# Nanobody substitutions against ribosomal protein L27

The target is 60S ribosomal protein L27 from Anaeramoeba flamelloides.

Target sequence: MNIYKEKKAVILLRGRFAGRKAVVIQNWDEANPKGYNFPHCLVVGIDHYPKKINRQMKKRQKARRSSVKPFVKVVNQAHLMPTRYNISLNVSKKKANLKLFGDVSTRSEMKKELKKALTKKYLNGKNKWLFTKLRF

Starting nanobody, numbered sequentially: QVQLQESGGGLVQPGGSLRLSCTASESISKFMLLGWYRQISGKERELVARIFLRPDQIDYSDSVKGRFTITRDNTKNTVYLQMNSLKRGDTAVYYCNAAFFRGKGFREIWGQGTQVTVSS

Backbone model:
Amino acid sequence: MNIYKEKKAVILLRGRFAGRKAVVIQNWDEANPKGYNFPHCLVVGIDHYPKKINRQMKKRQKARRSSVKPFVKVVNQAHLMPTRYNISLNVSKKKANLKLFGDVSTRSEMKKELKKALTKKYLNGKNKWLFTKLRF
Amino acid sequence: QVQLQESGGGLVQPGGSLRLSCTASESISKFMLLGWYRQISGKERELVARIFLRPDQIDYSDSVKGRFTITRDNTKNTVYLQMNSLKRGDTAVYYCNAAFFRGKGFREIWGQGTQVTVSS
């Protein structure tokens, strides 16, 4: 059963970013198309959540606090949990894919593009669930 | 501190059945997921089956699909793994696993494991 389609919102279960929300960019339900011997996903998630702003803050302070810091990872599907949400980031596949992830320079550029897309969604008030911490 | 206690492991012939149980020290309805992993000797732990509670979905590894069934009983705070048509390759230590949020953070916990041996 394929439960990790592109755009699926997920929560990471392992690693440095355990408990963080993320969105599936690319999905591989079968082991080892190119050296991953397990089903996996390329995901983008929120490393640092944006902070609230108010009218008294300076323009520079508002921009800094409303910025979204992403992370990008390849994750074993066994280490993901699905959610009911699907989120479109409107980033072309040419700008965000596994090939770009494999090189340090192109990974950095991909993160910049994803940061722009996530920050735009946040500032436009879209997909609010993604930009809040999980609480209990 | 939340604790998980497994039971039900043992020795069984190929083609046989076993039912594993895992009881939590608090309500399982508050967890995000519950499940079973196994460790075959000389290998890393691998997923067997798990129940996601939000949304309510079940995830089986391909190697057990159709043979194993995971269920839960919220009133007993217990998750079960019914293992049918067992094969020698299913021999492993089976670990119960749960994940949840407590206070400020995400937590994952494991049981002590129960041995399942499939041998003729």

Every structure and binding effect described here comes from computation rather than experiment.

## Round 1: F106Y/E108Y

In the binder's CDR3, F106 rests against target L13, A18 and G19, while E108 forms a salt bridge with target R14. What happens when both become tyrosine?

Predicted affinity falls, and the starting design remains the current lead. The variant cannot be placed reliably on the target. Losing the charge pair or adding a hydroxyl beside a nonpolar patch could each be responsible.

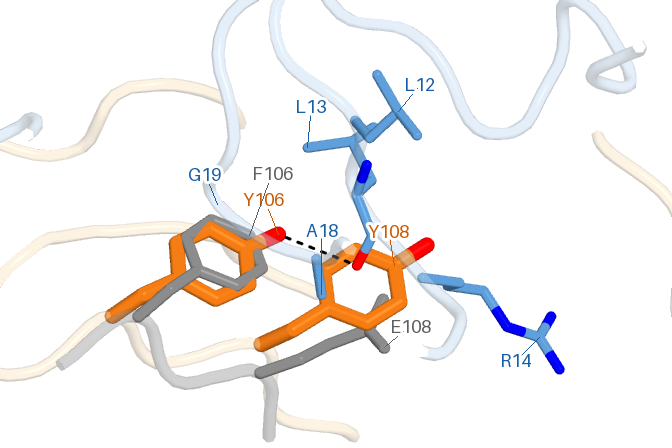
F106Y/E108Y near target L13, R14, A18 and G19, with old side chains gray, new ones orange and target residues blue. In every panel, a dashed line is a polar contact in that particular model; the text goes by what most predictions agree on, which may be fewer bonds.

## Round 2: P55L

P55, in the binder's CDR2, touches target T83. How does leucine compare?

The variant is predicted to bind more tightly and becomes the current lead. L55 spans target P82, T83 and R84, suggesting that it buries more surface. Elsewhere, binder G103 gains a backbone hydrogen bond with target F136, while binder M32 loses touch with that residue.

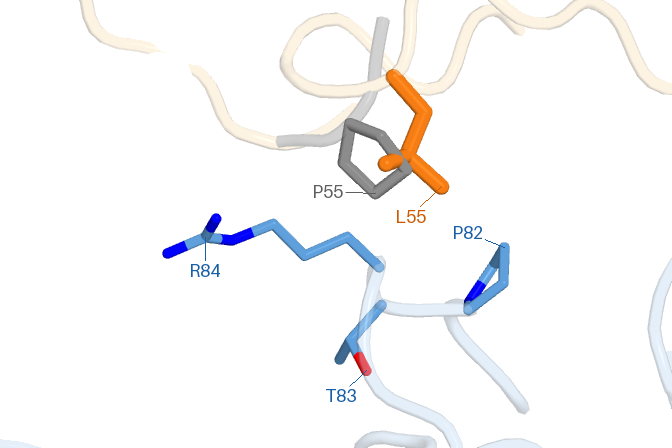
P55L beside target P82, T83 and R84.

## Round 3: F52V

The ring of binder F52, in CDR2, lies against target M81 and P82. What does valine do here?

Predicted affinity falls sharply, so F52 stays. No dependable binding arrangement emerges, perhaps because valine is too small to cover the same nonpolar surface.

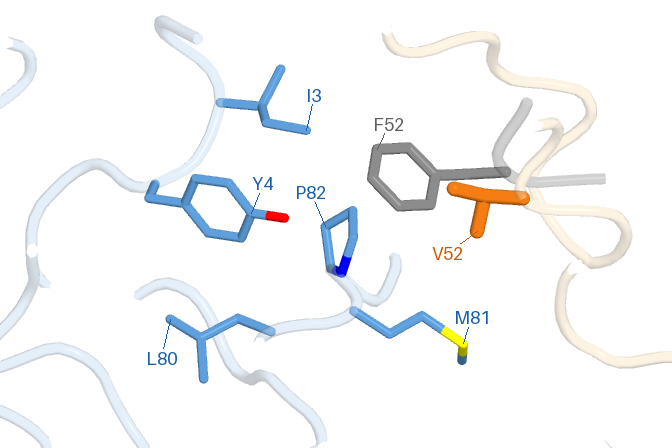
F52V near target L80, M81 and P82.

## Round 4: F52I

How does isoleucine fare in place of binder F52, against the same target M81 and P82?

It is predicted to bind far more weakly than the current lead and is dropped. Its placement is uncertain, but the result suggests that hydrophobicity alone cannot replace a broad, flat ring.

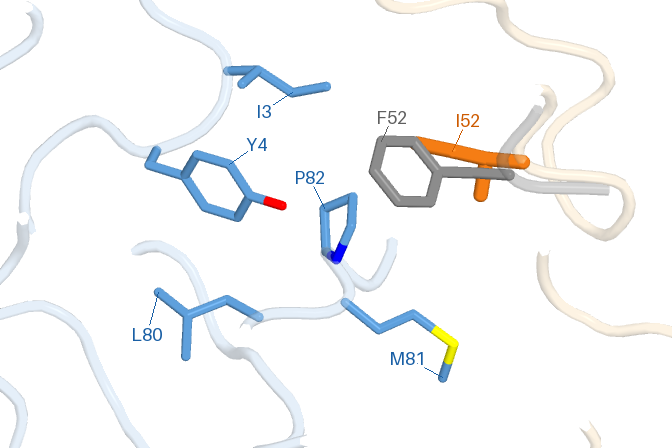
F52I near target L80, M81 and P82.

## Round 5: L33Y/L55M

Binder L33, in CDR1, touches target L13 and M81, and binder L55 meets target P82, T83 and R84. What follows from tyrosine at 33 and methionine at 55?

Predicted affinity falls, and neither substitution is kept. Y33 retains only target L13, and M55 loses target R84. The binder's G103 hydrogen bond also disappears, as does the contact between binder F106 and target G19. A poorer fit is plausible, though neither substitution can be singled out.

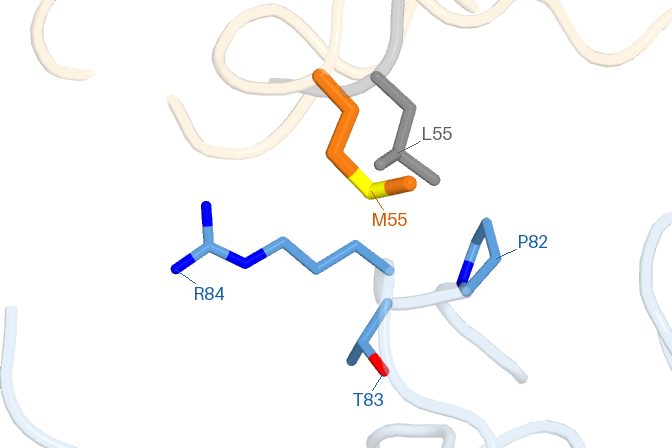
L55M beside target P82, T83 and R84.

## Round 6: L55T

Binder L55 lies along target P82, T83 and R84. What if it becomes threonine?

A large fall in predicted affinity leaves the current lead unchanged. The modelled complex is too uncertain to interpret, but a short, polar side chain probably serves this surface less well than leucine or proline.

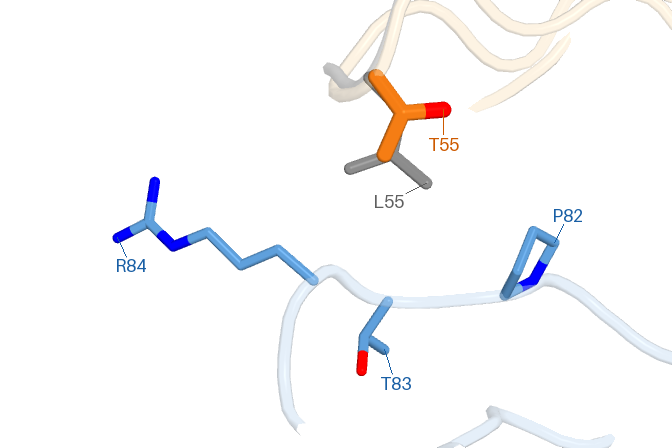
L55T beside target P82, T83 and R84.

## Round 7: F106V

Binder F106 covers target L13, A18 and G19. What is the effect of valine there?

Predicted affinity rises, and F106V joins P55L in the current lead. V106 touches only target L13, while binder F101 gains target I11 and M81. Binder L33 loses target M81, and the G103 hydrogen bond goes. The smaller residue may let CDR3 settle more favorably.

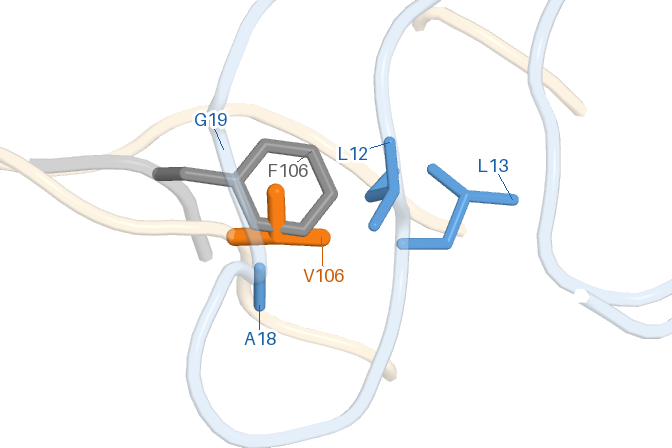
F106V near target L13, A18 and G19.

## Round 8: G105E/E108M

In CDR3, binder G105 grazes target F136, and binder E108 pairs with target R14. How do glutamate at 105 and methionine at 108 perform?

The pair is predicted to bind much more weakly and is discarded. E105 finds no lasting partner, and M108 lies against target L13 and R14 without a salt bridge. Binder Y37 gains a hydrogen bond to the target A78 backbone, and binder V106 reaches target G19. Losing the charge pair, glycine's flexibility or both may outweigh these gains.

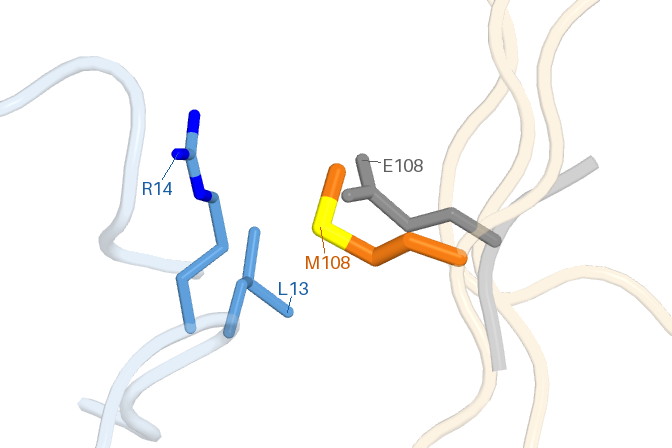
E108M beside target L13 and R14.

## Round 9: Q57S/V106W

Binder Q57, in CDR2, brushes target I3 and P82, while binder V106 touches target L13. What comes of serine at 57 and tryptophan at 106?

Predicted affinity falls steeply, so the current lead stands. S57 makes no persistent contact. W106 spreads over target L13, A18, G19 and M81, while binder F101 loses M81. The large ring may crowd its neighbor, although Q57S could also contribute.

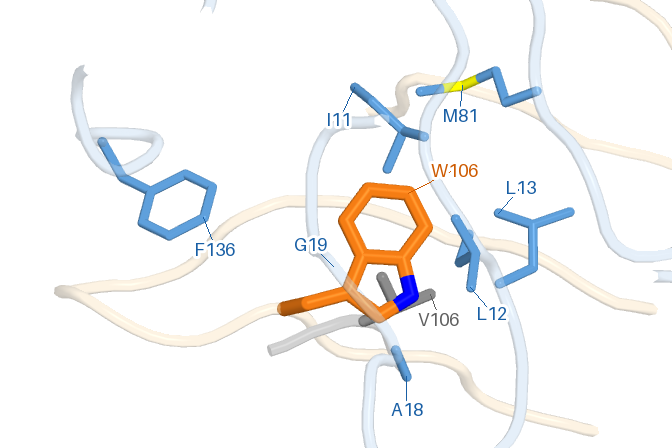
V106W near target L13, A18, G19 and M81.

## Round 10: F52L

Binder F52 still sits against target M81 and P82. What changes with leucine?

The design is predicted to bind far more weakly and is set aside, with no trustworthy placement on the target. Leucine branches differently from valine and isoleucine, so the missing ring is the likelier common problem.

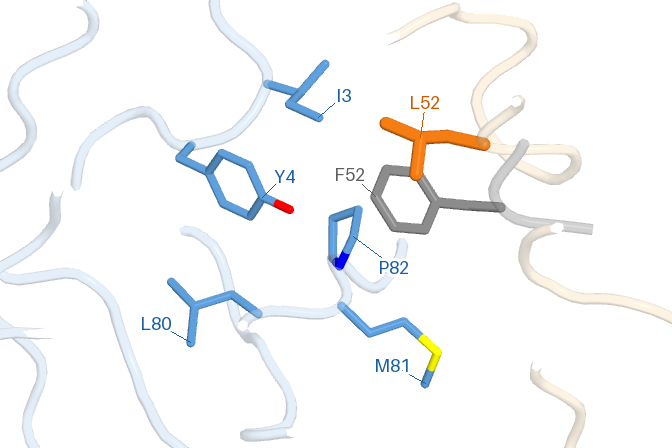
F52L near target L80, M81 and P82.

## Round 11: F52K

What happens when lysine takes the place of binder F52 next to target M81 and P82?

Predicted affinity again falls greatly, and F52 is retained. The new contacts cannot be assigned with confidence. Lysine removes the ring and brings a charge to nonpolar neighbors, both probably unfavorable.

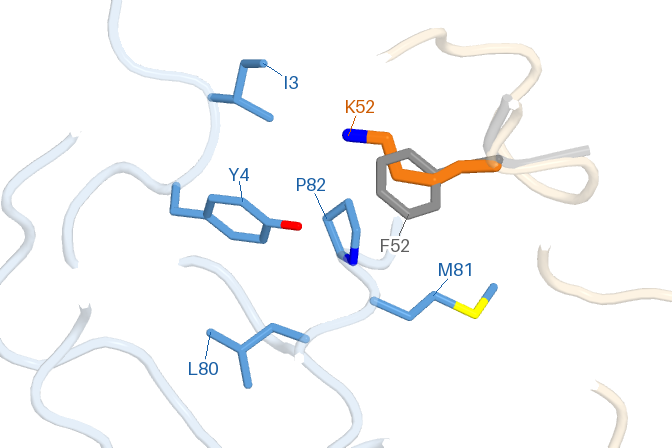
F52K near target L80, M81 and P82.

## Round 12: Q57L/A99Y

Binder Q57 only skims target I3 and P82, and A99 in CDR3 has no consistent target partner. What do leucine at 57 and tyrosine at 99 do?

Together they are predicted to bind more tightly, and both enter the current lead. L57 rests on target I3, while Y99 meets target L13 and hydrogen-bonds to target R14. Binder M32 also gains L13.

On the other side of the balance, binder L47 loses target A78, binder F101 loses target I11, and binder R50 loses its hydrogen bond to the target L80 backbone. The new contacts probably more than compensate, but each substitution's share is unknown.

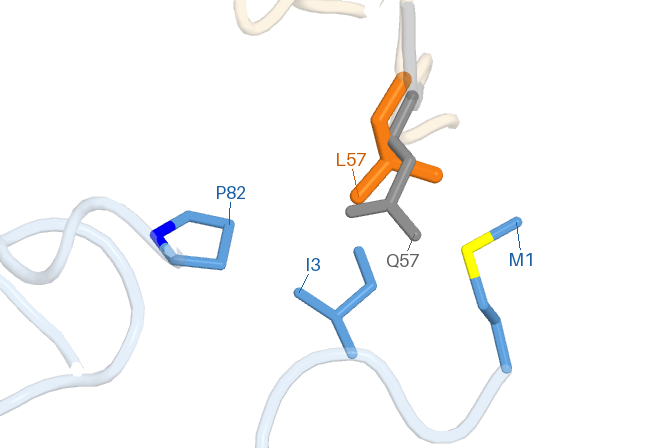
Q57L near target M1, I3 and P82.

## Round 13: R107H

R107, in the binder's CDR3, makes no sustained contact with the target. How does histidine compare?

Predicted affinity rises, and R107H is carried into the current lead. H107 has no stable target partner either, so the contacts do not explain the gain.

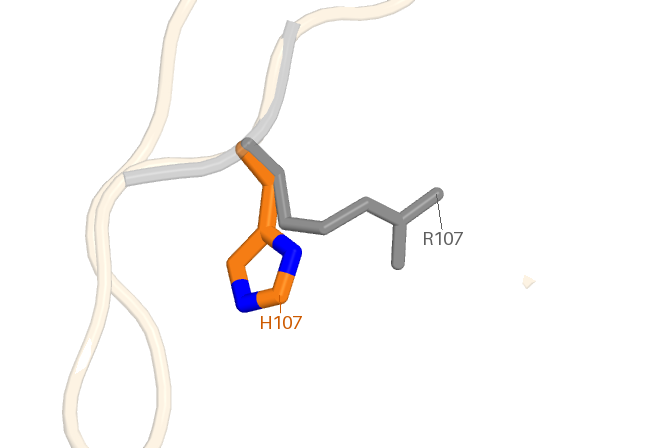
R107H, with no target residue close enough to draw.

## Round 14: R50E/E108R

Binder R50, in CDR2, hydrogen-bonds to target Y4 and the backbone of Q77 and A78, and also leans on A78. Binder E108 pairs with target R14. What if both charges are reversed?

The variant is predicted to bind much more weakly and is not kept. No reliable complex emerges. E50 cannot donate hydrogen bonds as arginine does, and R108 would probably repel target R14, so either substitution could account for the loss.

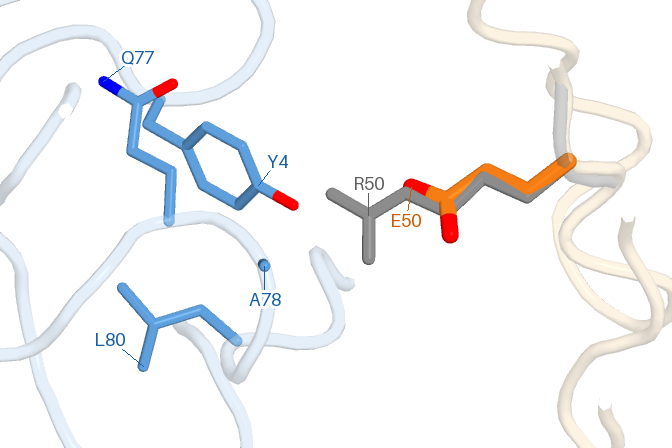
R50E laid onto the earlier design's pose, near target Y4, Q77, A78 and L80.

## Round 15: L55I

Binder L55 contacts target P82, T83 and R84. How does its isomer isoleucine fare?

Predicted affinity is essentially unchanged, and the current lead keeps leucine. I55 holds target P82 and T83 but not R84, while binder R50 loses its bond to target Q77 and its packing against A78. A sizable nonpolar side chain therefore seems to matter more here than reaching R84.

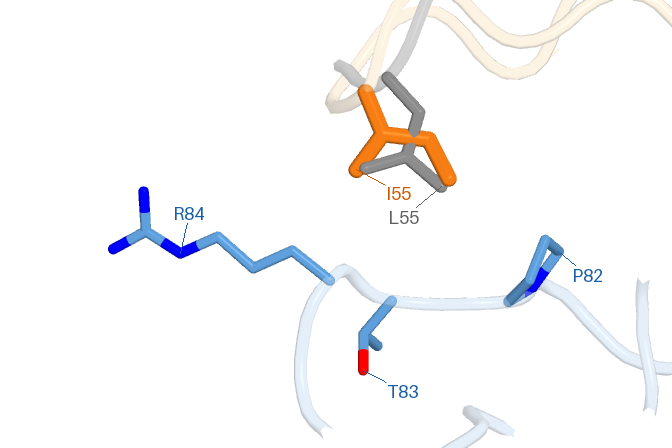
L55I beside target P82, T83 and R84.

## The final design: P55L/Q57L/A99Y/F106V/R107H

The best design overall is the one from round 13. It is predicted to bind far more tightly than the starting nanobody, and its interface is modelled with confidence.

Final sequence: QVQLQESGGGLVQPGGSLRLSCTASESISKFMLLGWYRQISGKERELVARIFLRLDLIDYSDSVKGRFTITRDNTKNTVYLQMNSLKRGDTAVYYCNAYFFRGKGVHEIWGQGTQVTVSS

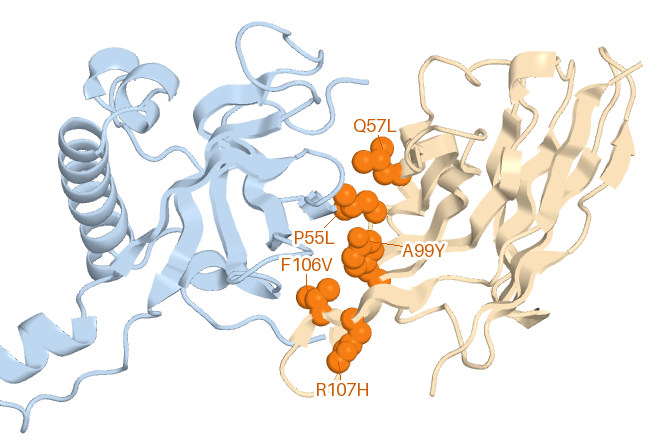
The final complex, with the target pale blue, the binder pale orange and side chains that differ from the start as orange spheres.

## What this target wants from a binder

In CDR2, the predictions favor phenylalanine at 52 against target M81 and P82, and leucine or isoleucine at 55 along target P82 and T83. Around target L13, they favor nonpolar contacts from binder M32, L33 and a compact V106, with binder F101 covering target L134 and F136. Binder L57 and Y99 are favored as a pair, reaching target I3, L13 and R14. Histidine is preferred to arginine at 107 for no evident reason.

The predictions also favor keeping binder R50 as a hydrogen-bond donor to the target backbone and binder E108 as the acidic partner of target R14, although neither is tested alone. They disfavor aliphatic residues or lysine at 52, threonine at 55 and, less certainly, tyrosine at 33 or a bulky replacement such as tryptophan at 106.